Student: How does a binder grip a site where an exposed strand and a few hydrophobic side chains lie among charged groups? My target is an ACT domain-containing protein from Candidatus Desantisbacteria, and I have an 87-residue minibinder.

Target: MVNARLGKEVYVETPDEVGMLAKISTVLAGAGINIQAICGYGEGGKAKFRIVTSDNKKTMDTLKPLKFTMKEQEIVFLELEDKTGAISEVCRKLSSEKANLTHIYGTTSSISGKSLLIISSNDNVKIAKLFV

Starting binder: SLEEDKEFAFNLFDEVYEEFEKVGNIIEMEPKAEKGRLPYVKVKINADEKDAKKAAEKVKKKLGVEYKMKKEGDDLVFTLKKKKKSN

Co-folded model of the target and the binder:
């Protein structure tokens, strides 16, 4: 079973320096903010982070004094049963509908038994409707 | 039928997105169409309450839905739902 919704992620660019992820995660933990999913990578001499949190507004307010480039970006959340083949079925449906993705990342939780996929595309409304 | 309910949920989702995006920052938005329940859309938005209610009223006028609103912190949560057939 797939549960789809539109939502927002927090996008952060930092200098490509050792310890940036630790700095961000420590600051957010100190503010009581739970990171539900994170994707981090280096590109063009910068470190880039995409973060799904329990409170994106509080996240951005908490990180603001660090003076990083930040914004919220629209994404699609897909909650899946955490079982073999669930992600493959989603990916096949996206391919058959010729979805043009800009990025995708995900996480699992052994506690809830659910997987979370975070998807960005050129038409997120269309993507969210595919899984109703 | 479920197929008709899905199509209604799609149309409602499009209209809610169009009208609510004009008045604020959509935090989260979820369409639902399930067997045995009337289709609905739930939207969480950071916006001025009067502006958000105007957006909900436009959707109500266009699609004949009913809605409820509640506050969650600084955000507003609307549930817009297909009306039951009237007597």
């Amino acid at each position: 079973m797939v549960n789809a919704r539109l939502g927002k992620e927090v996008y952060v660019e930092t200098p490509d320096e050792v310890g940036m992820l630790a700095k961000i995660s420590t600051v957010l933990a100190g503010a009581g903010i739970n990171i539900q999913a994170i994707c981090g990578y280096g590109e063009g001499g910068k470190a880039k982070f995409r973060i799904v949190t329990s409170d994106n507004k509080k996240t951005m307010d908490t990180l603001k004094p660090l003076k990083f480039t930040m914004k919220e970006q629209e994404i699609v959340f897909l909650e899946l049963e955490d079982k073999t083949g669930a992600i493959s079925e989603v990916c096949r449906k996206l391919s058959s509908e010729k979805a043009n993705l800009t990025h995708i990342y995900g996480t699992t939780s052994s506690i809830s038994g659910k997987s979370l996929l975070i998807i960005s595309s050129n038409d997120n409304v269309k993507i969210a409707k595919l899984f109703v | 039928s479920l197929e008709e309910d899905k199509e209604f949920a799609f149309n409602l989702f499009d209209e809610v997105y169009e009208e609510f995006e004009k008045v604020g920052n959509i935090i989260e938005m979820e369409p639902k169409a399930e067997k045995g329940r009337l289709p609905y859309v739930k939207v969480k938005i950071n916006a001025d309450e009067k502006d958000a209610k105007k957006a909900a009223e436009k959707v109500k006028k266009k699609l004949g839905v009913e809605y409820k609103m509640k506050k969650e912190g600084d955000d507003l949560v609307f549930t817009l739902k297909k009306k039951k057939k009237s007597n």

Tutor: It has to cover nonpolar surface while giving polar groups partners. Here the binder's first strand runs beside target R5 to K8, and its first helix faces target V125, K129 and V132. All structures and outcomes we discuss are computed predictions, with nothing measured at the bench.

Student: What does K6→R do in the binder's helix?

Tutor: It is predicted to be tolerated, without gain. Lysine only grazes target V132, while arginine hydrogen-bonds to its backbone, apparently to little effect. The starting design remains the reference, the best so far, on which each mutant is built.

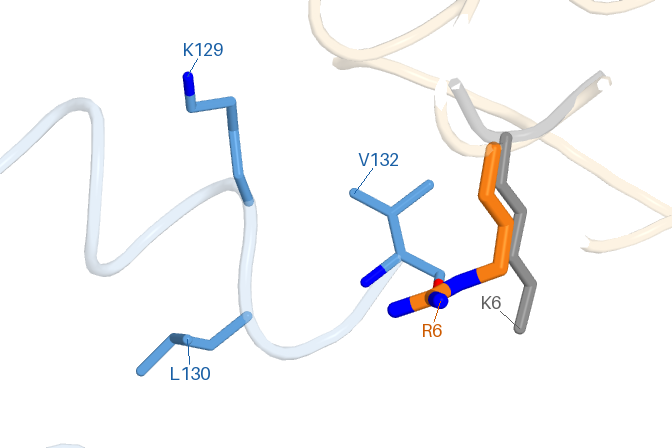
Binder K6→R near target K129, L130 and V132, with the old side chain gray, the new one orange and target residues blue. These views use one predicted model apiece and draw its polar contacts as dashes; only those that persist from model to model count as bonds in the text.

Student: And F13→D, in the same helix?

Tutor: The calculation strongly disfavors it. Phenylalanine rests against target L6, V125, A128 and K129, whereas the mutant cannot be placed reliably. Burying a carboxylate in that largely nonpolar patch probably costs too much.

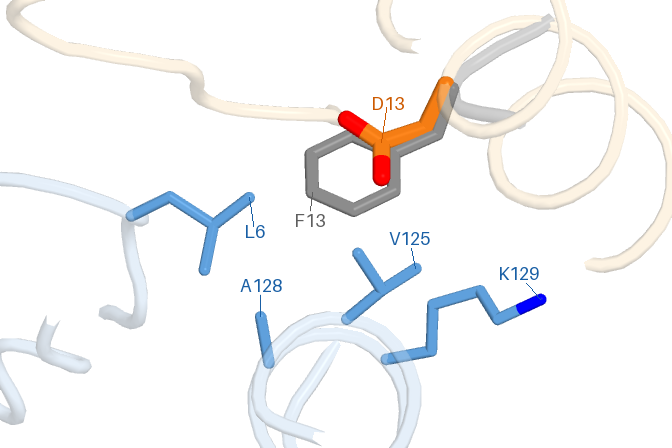
F13→D laid onto the reference pose, with target L6, V125, A128 and K129.

Student: What about K82→R?

Tutor: That is predicted to be neutral, so the reference stands. Neither side chain makes lasting contact with the target from this loop.

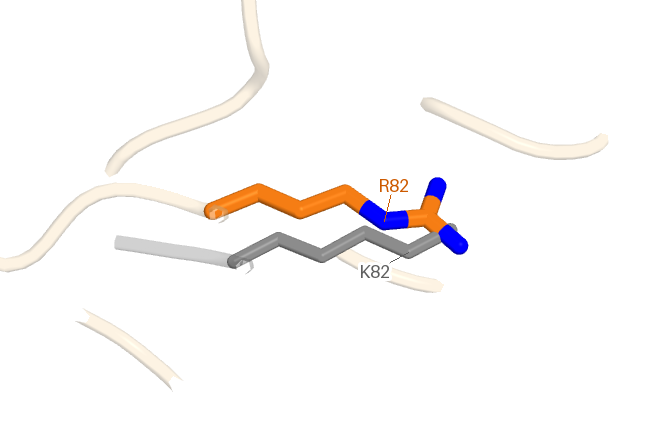
K82→R, with no target residue close enough to draw.

Student: How does I26→D fare, on the binder's strand?

Tutor: It is predicted to be damaging. A backbone hydrogen bond to target K8 gives way to a salt bridge, but the aspartate also lies near target E72, and binder N25 loses its bond to K8. Repulsion and disturbed neighbors may outweigh the new charge pair.

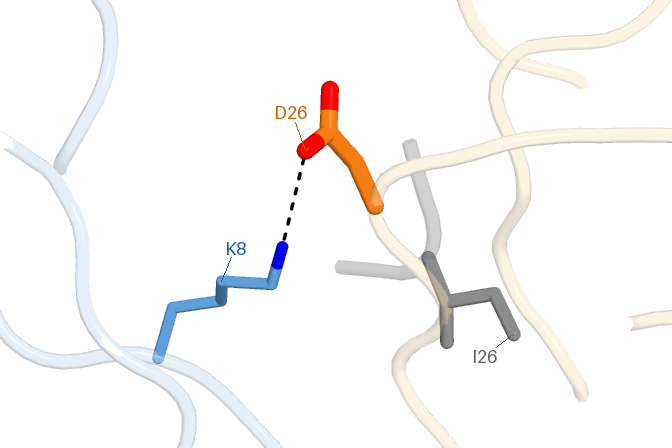
I26→D beside target K8.

Student: Back in the helix, what about K6→M?

Tutor: This mutant is disfavored by the calculation. Both residues only skim target V132, so the contacts don't explain it, though losing the positive charge might.

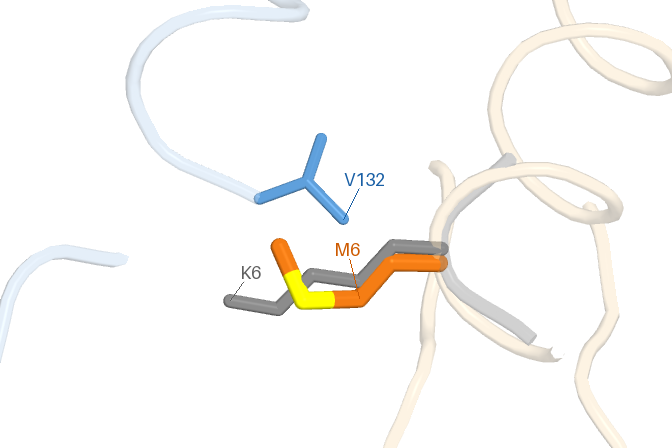
K6→M beside target V132.

Student: What happens with E28→Q?

Tutor: The change is predicted to be damaging. This strand residue still lies against target R5, but its salt bridge becomes a hydrogen bond. A neutral amide is probably a poorer partner for arginine.

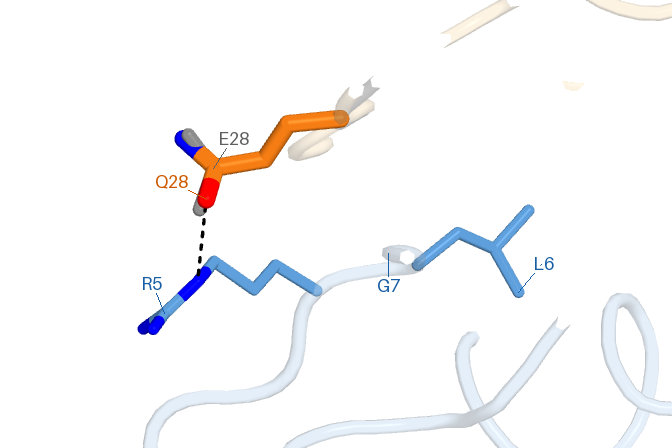
E28→Q with target R5, L6 and G7.

Student: And K6→E?

Tutor: The calculation disfavors it, although contact with target V132 stays marginal. With arginine tolerated and methionine disfavored, positive charge seems useful here, perhaps because V132 ends the modelled chain and would carry a carboxylate.

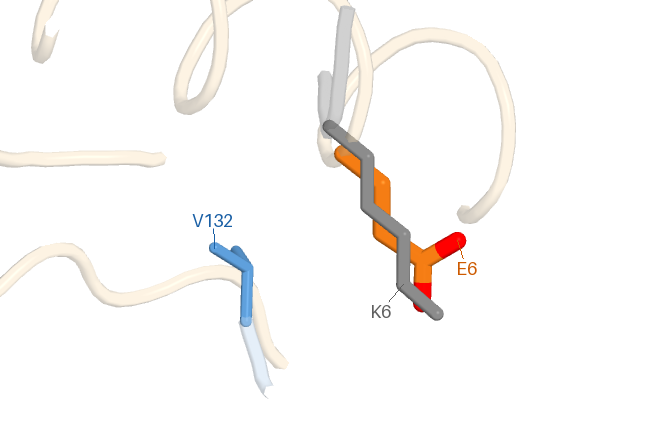
K6→E beside target V132.

Student: What does E30→N do?

Tutor: It is predicted to be damaging. From the strand, glutamate hydrogen-bonds to target N3 and leans on R5, while the mutant has no dependable bound arrangement. Asparagine may lack the reach or the charge to suit that spot.

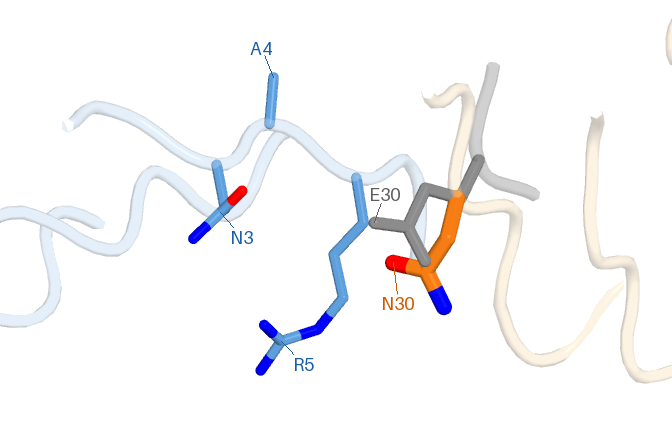
E30→N with target N3, A4 and R5.

Student: And next door, M29→L?

Tutor: This one is predicted to be advantageous and becomes the reference. Leucine keeps the hydrogen bond between its backbone and that of target L6, and adds packing against L6. Its branched shape may fit better there, even though binder F13 loses its packing with target A128, and binder Y17 with target E74.

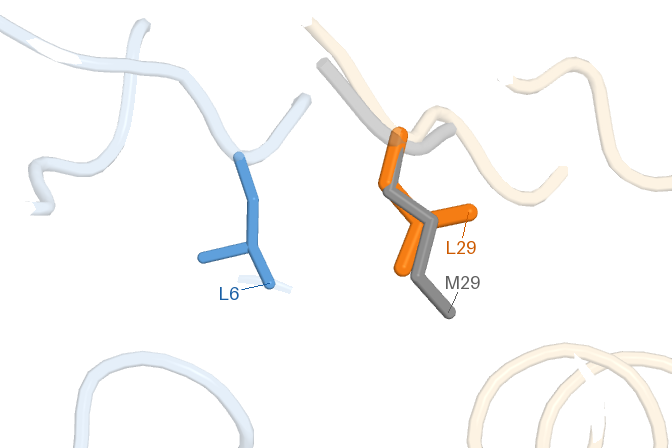
M29→L beside target L6.

Student: With L29 in place, how does E28→D fare?

Tutor: It is disfavored by the calculation. Both the packing and the salt bridge with target R5 persist, so the contacts offer no clear reason. Glutamate's extra methylene may allow better geometry.

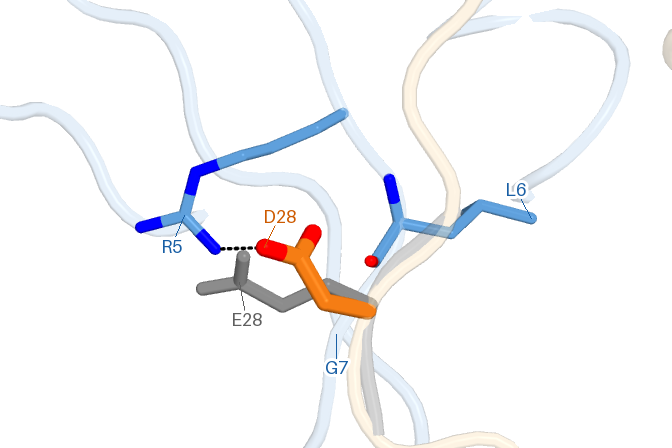
E28→D with target R5, L6 and G7.

Student: What about F10→D?

Tutor: That is predicted to be severely damaging. The ring extends from the helix to cover target K129 and V132, and with aspartate no convincing complex emerges. Despite the nearby lysine, this position appears to need nonpolar surface, which suits valine and lysine's hydrocarbon stem.

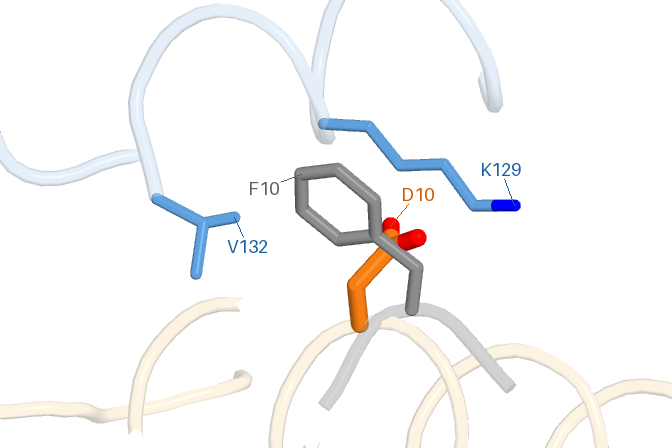
F10→D with target K129 and V132.

Student: One helical turn along, D14→Q?

Tutor: The calculation heavily disfavors it. The salt bridge to target K129 becomes a hydrogen bond, and renewed contact between binder F13 and target A128 doesn't compensate. That suggests the lysine's tip needs a charged partner.

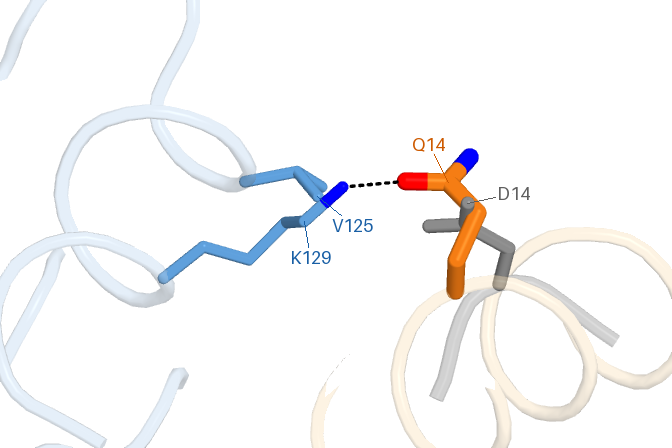
D14→Q with target V125 and K129.

Student: What does Y17→L do?

Tutor: It is predicted to be tolerated, leaving the reference unchanged. Tyrosine, further along the helix, hydrogen-bonds to target E74 and rests on V125, while leucine merely brushes V125. The hydroxyl's bond therefore looks dispensable.

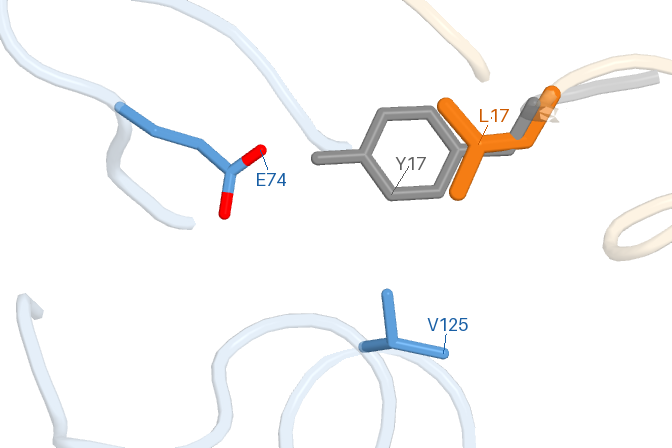
Y17→L with target E74 and V125.

Student: And P31→D, on the strand?

Tutor: It is predicted to be highly damaging. Proline sits against target V132, whereas the mutant's placement is uncertain. Aspartate probably sacrifices both a nonpolar contact and the ring's restraint on the backbone.

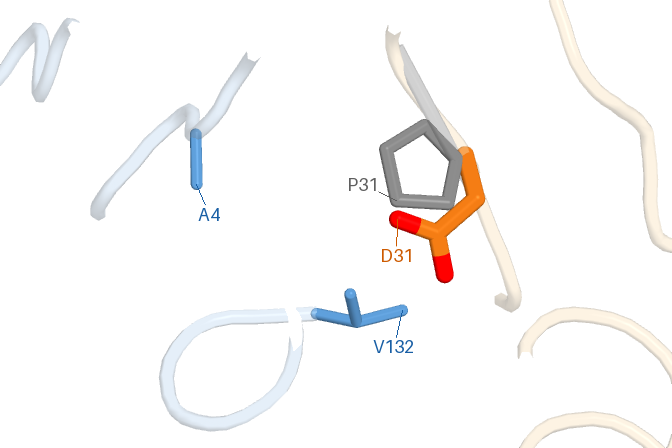
P31→D laid onto the reference pose, with target A4 and V132.

Student: How about F13→I?

Tutor: The calculation favors it, so I13 joins L29 in the reference. Phenylalanine touches target L6, V125 and K129; isoleucine keeps only K129, while binder Y17 regains packing with target E74. The contacts alone don't explain the gain. Given the aspartate result, a smaller residue may fit well provided it stays hydrophobic.

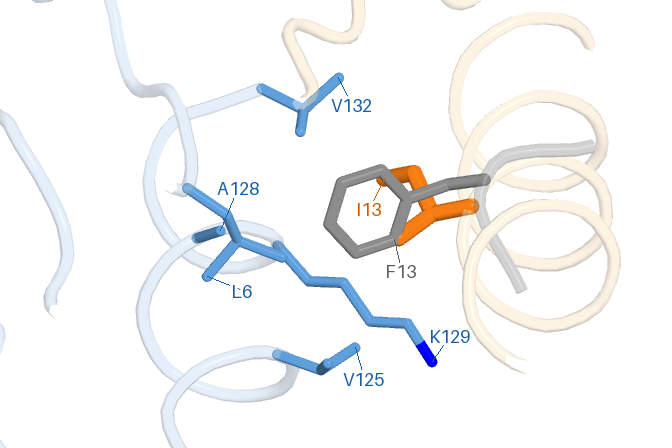
F13→I with target L6, V125, A128, K129 and V132.

Student: What happens with F10→I + Y17→L?

Tutor: The pair is predicted to be advantageous, and both changes are kept. I10 preserves the packing against target K129 and V132. L17 still meets target L6 and V125 but gives up E74. Meanwhile, binder K6 trades a hydrogen bond to V132's backbone for packing, and binder N25 loses a bond to target E72.

Smaller aliphatic side chains may seat the helix better. Neither change earns the credit alone, since I10 never appears separately and Y17→L was neutral while F13 was still present.

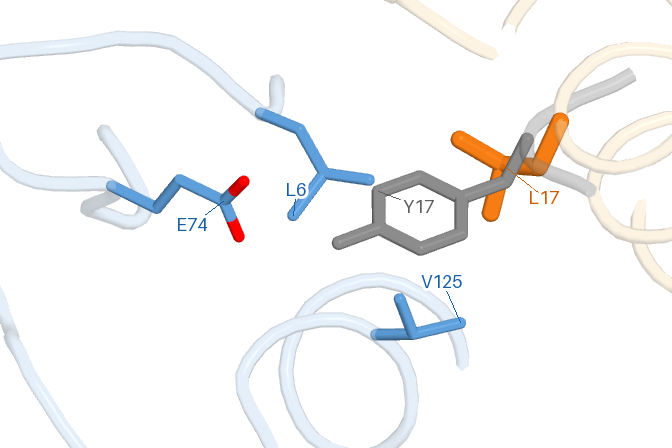
Y17→L in the double mutant, with target L6, E74 and V125.

Student: Which design is best overall?

Tutor: The one carrying F10→I + F13→I + Y17→L + M29→L. The calculation strongly favors it over the start, and its interface is predicted with confidence.

Final binder: SLEEDKEFAINLIDEVLEEFEKVGNIIELEPKAEKGRLPYVKVKINADEKDAKKAAEKVKKKLGVEYKMKKEGDDLVFTLKKKKKSN

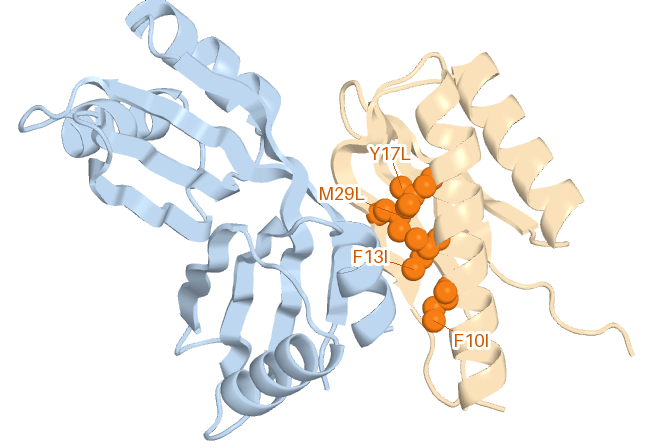
The whole final complex, with the target pale blue, the binder pale orange and side chains that differ from the start as orange spheres.

Student: So what does this target want from a binder?

Tutor: The predictions favor a hydrophobic helix face beside a paired strand. On the helix, binder I10, I13 and L17 together cover target L6, V125, K129 and V132. On the strand, binder L29 meets target L6 through both backbone and side chain, and binder P31 covers target V132.

Around that core, they favor well-placed charges: aspartate at binder position 14 for target K129, glutamates at 28 and 30 beside target R5, and lysine or arginine at 6. They argue against aspartate at the nonpolar positions 10, 13, 26 and 31, against swapping those interface acids for amides, and against shortening E28, even when its salt bridge survives.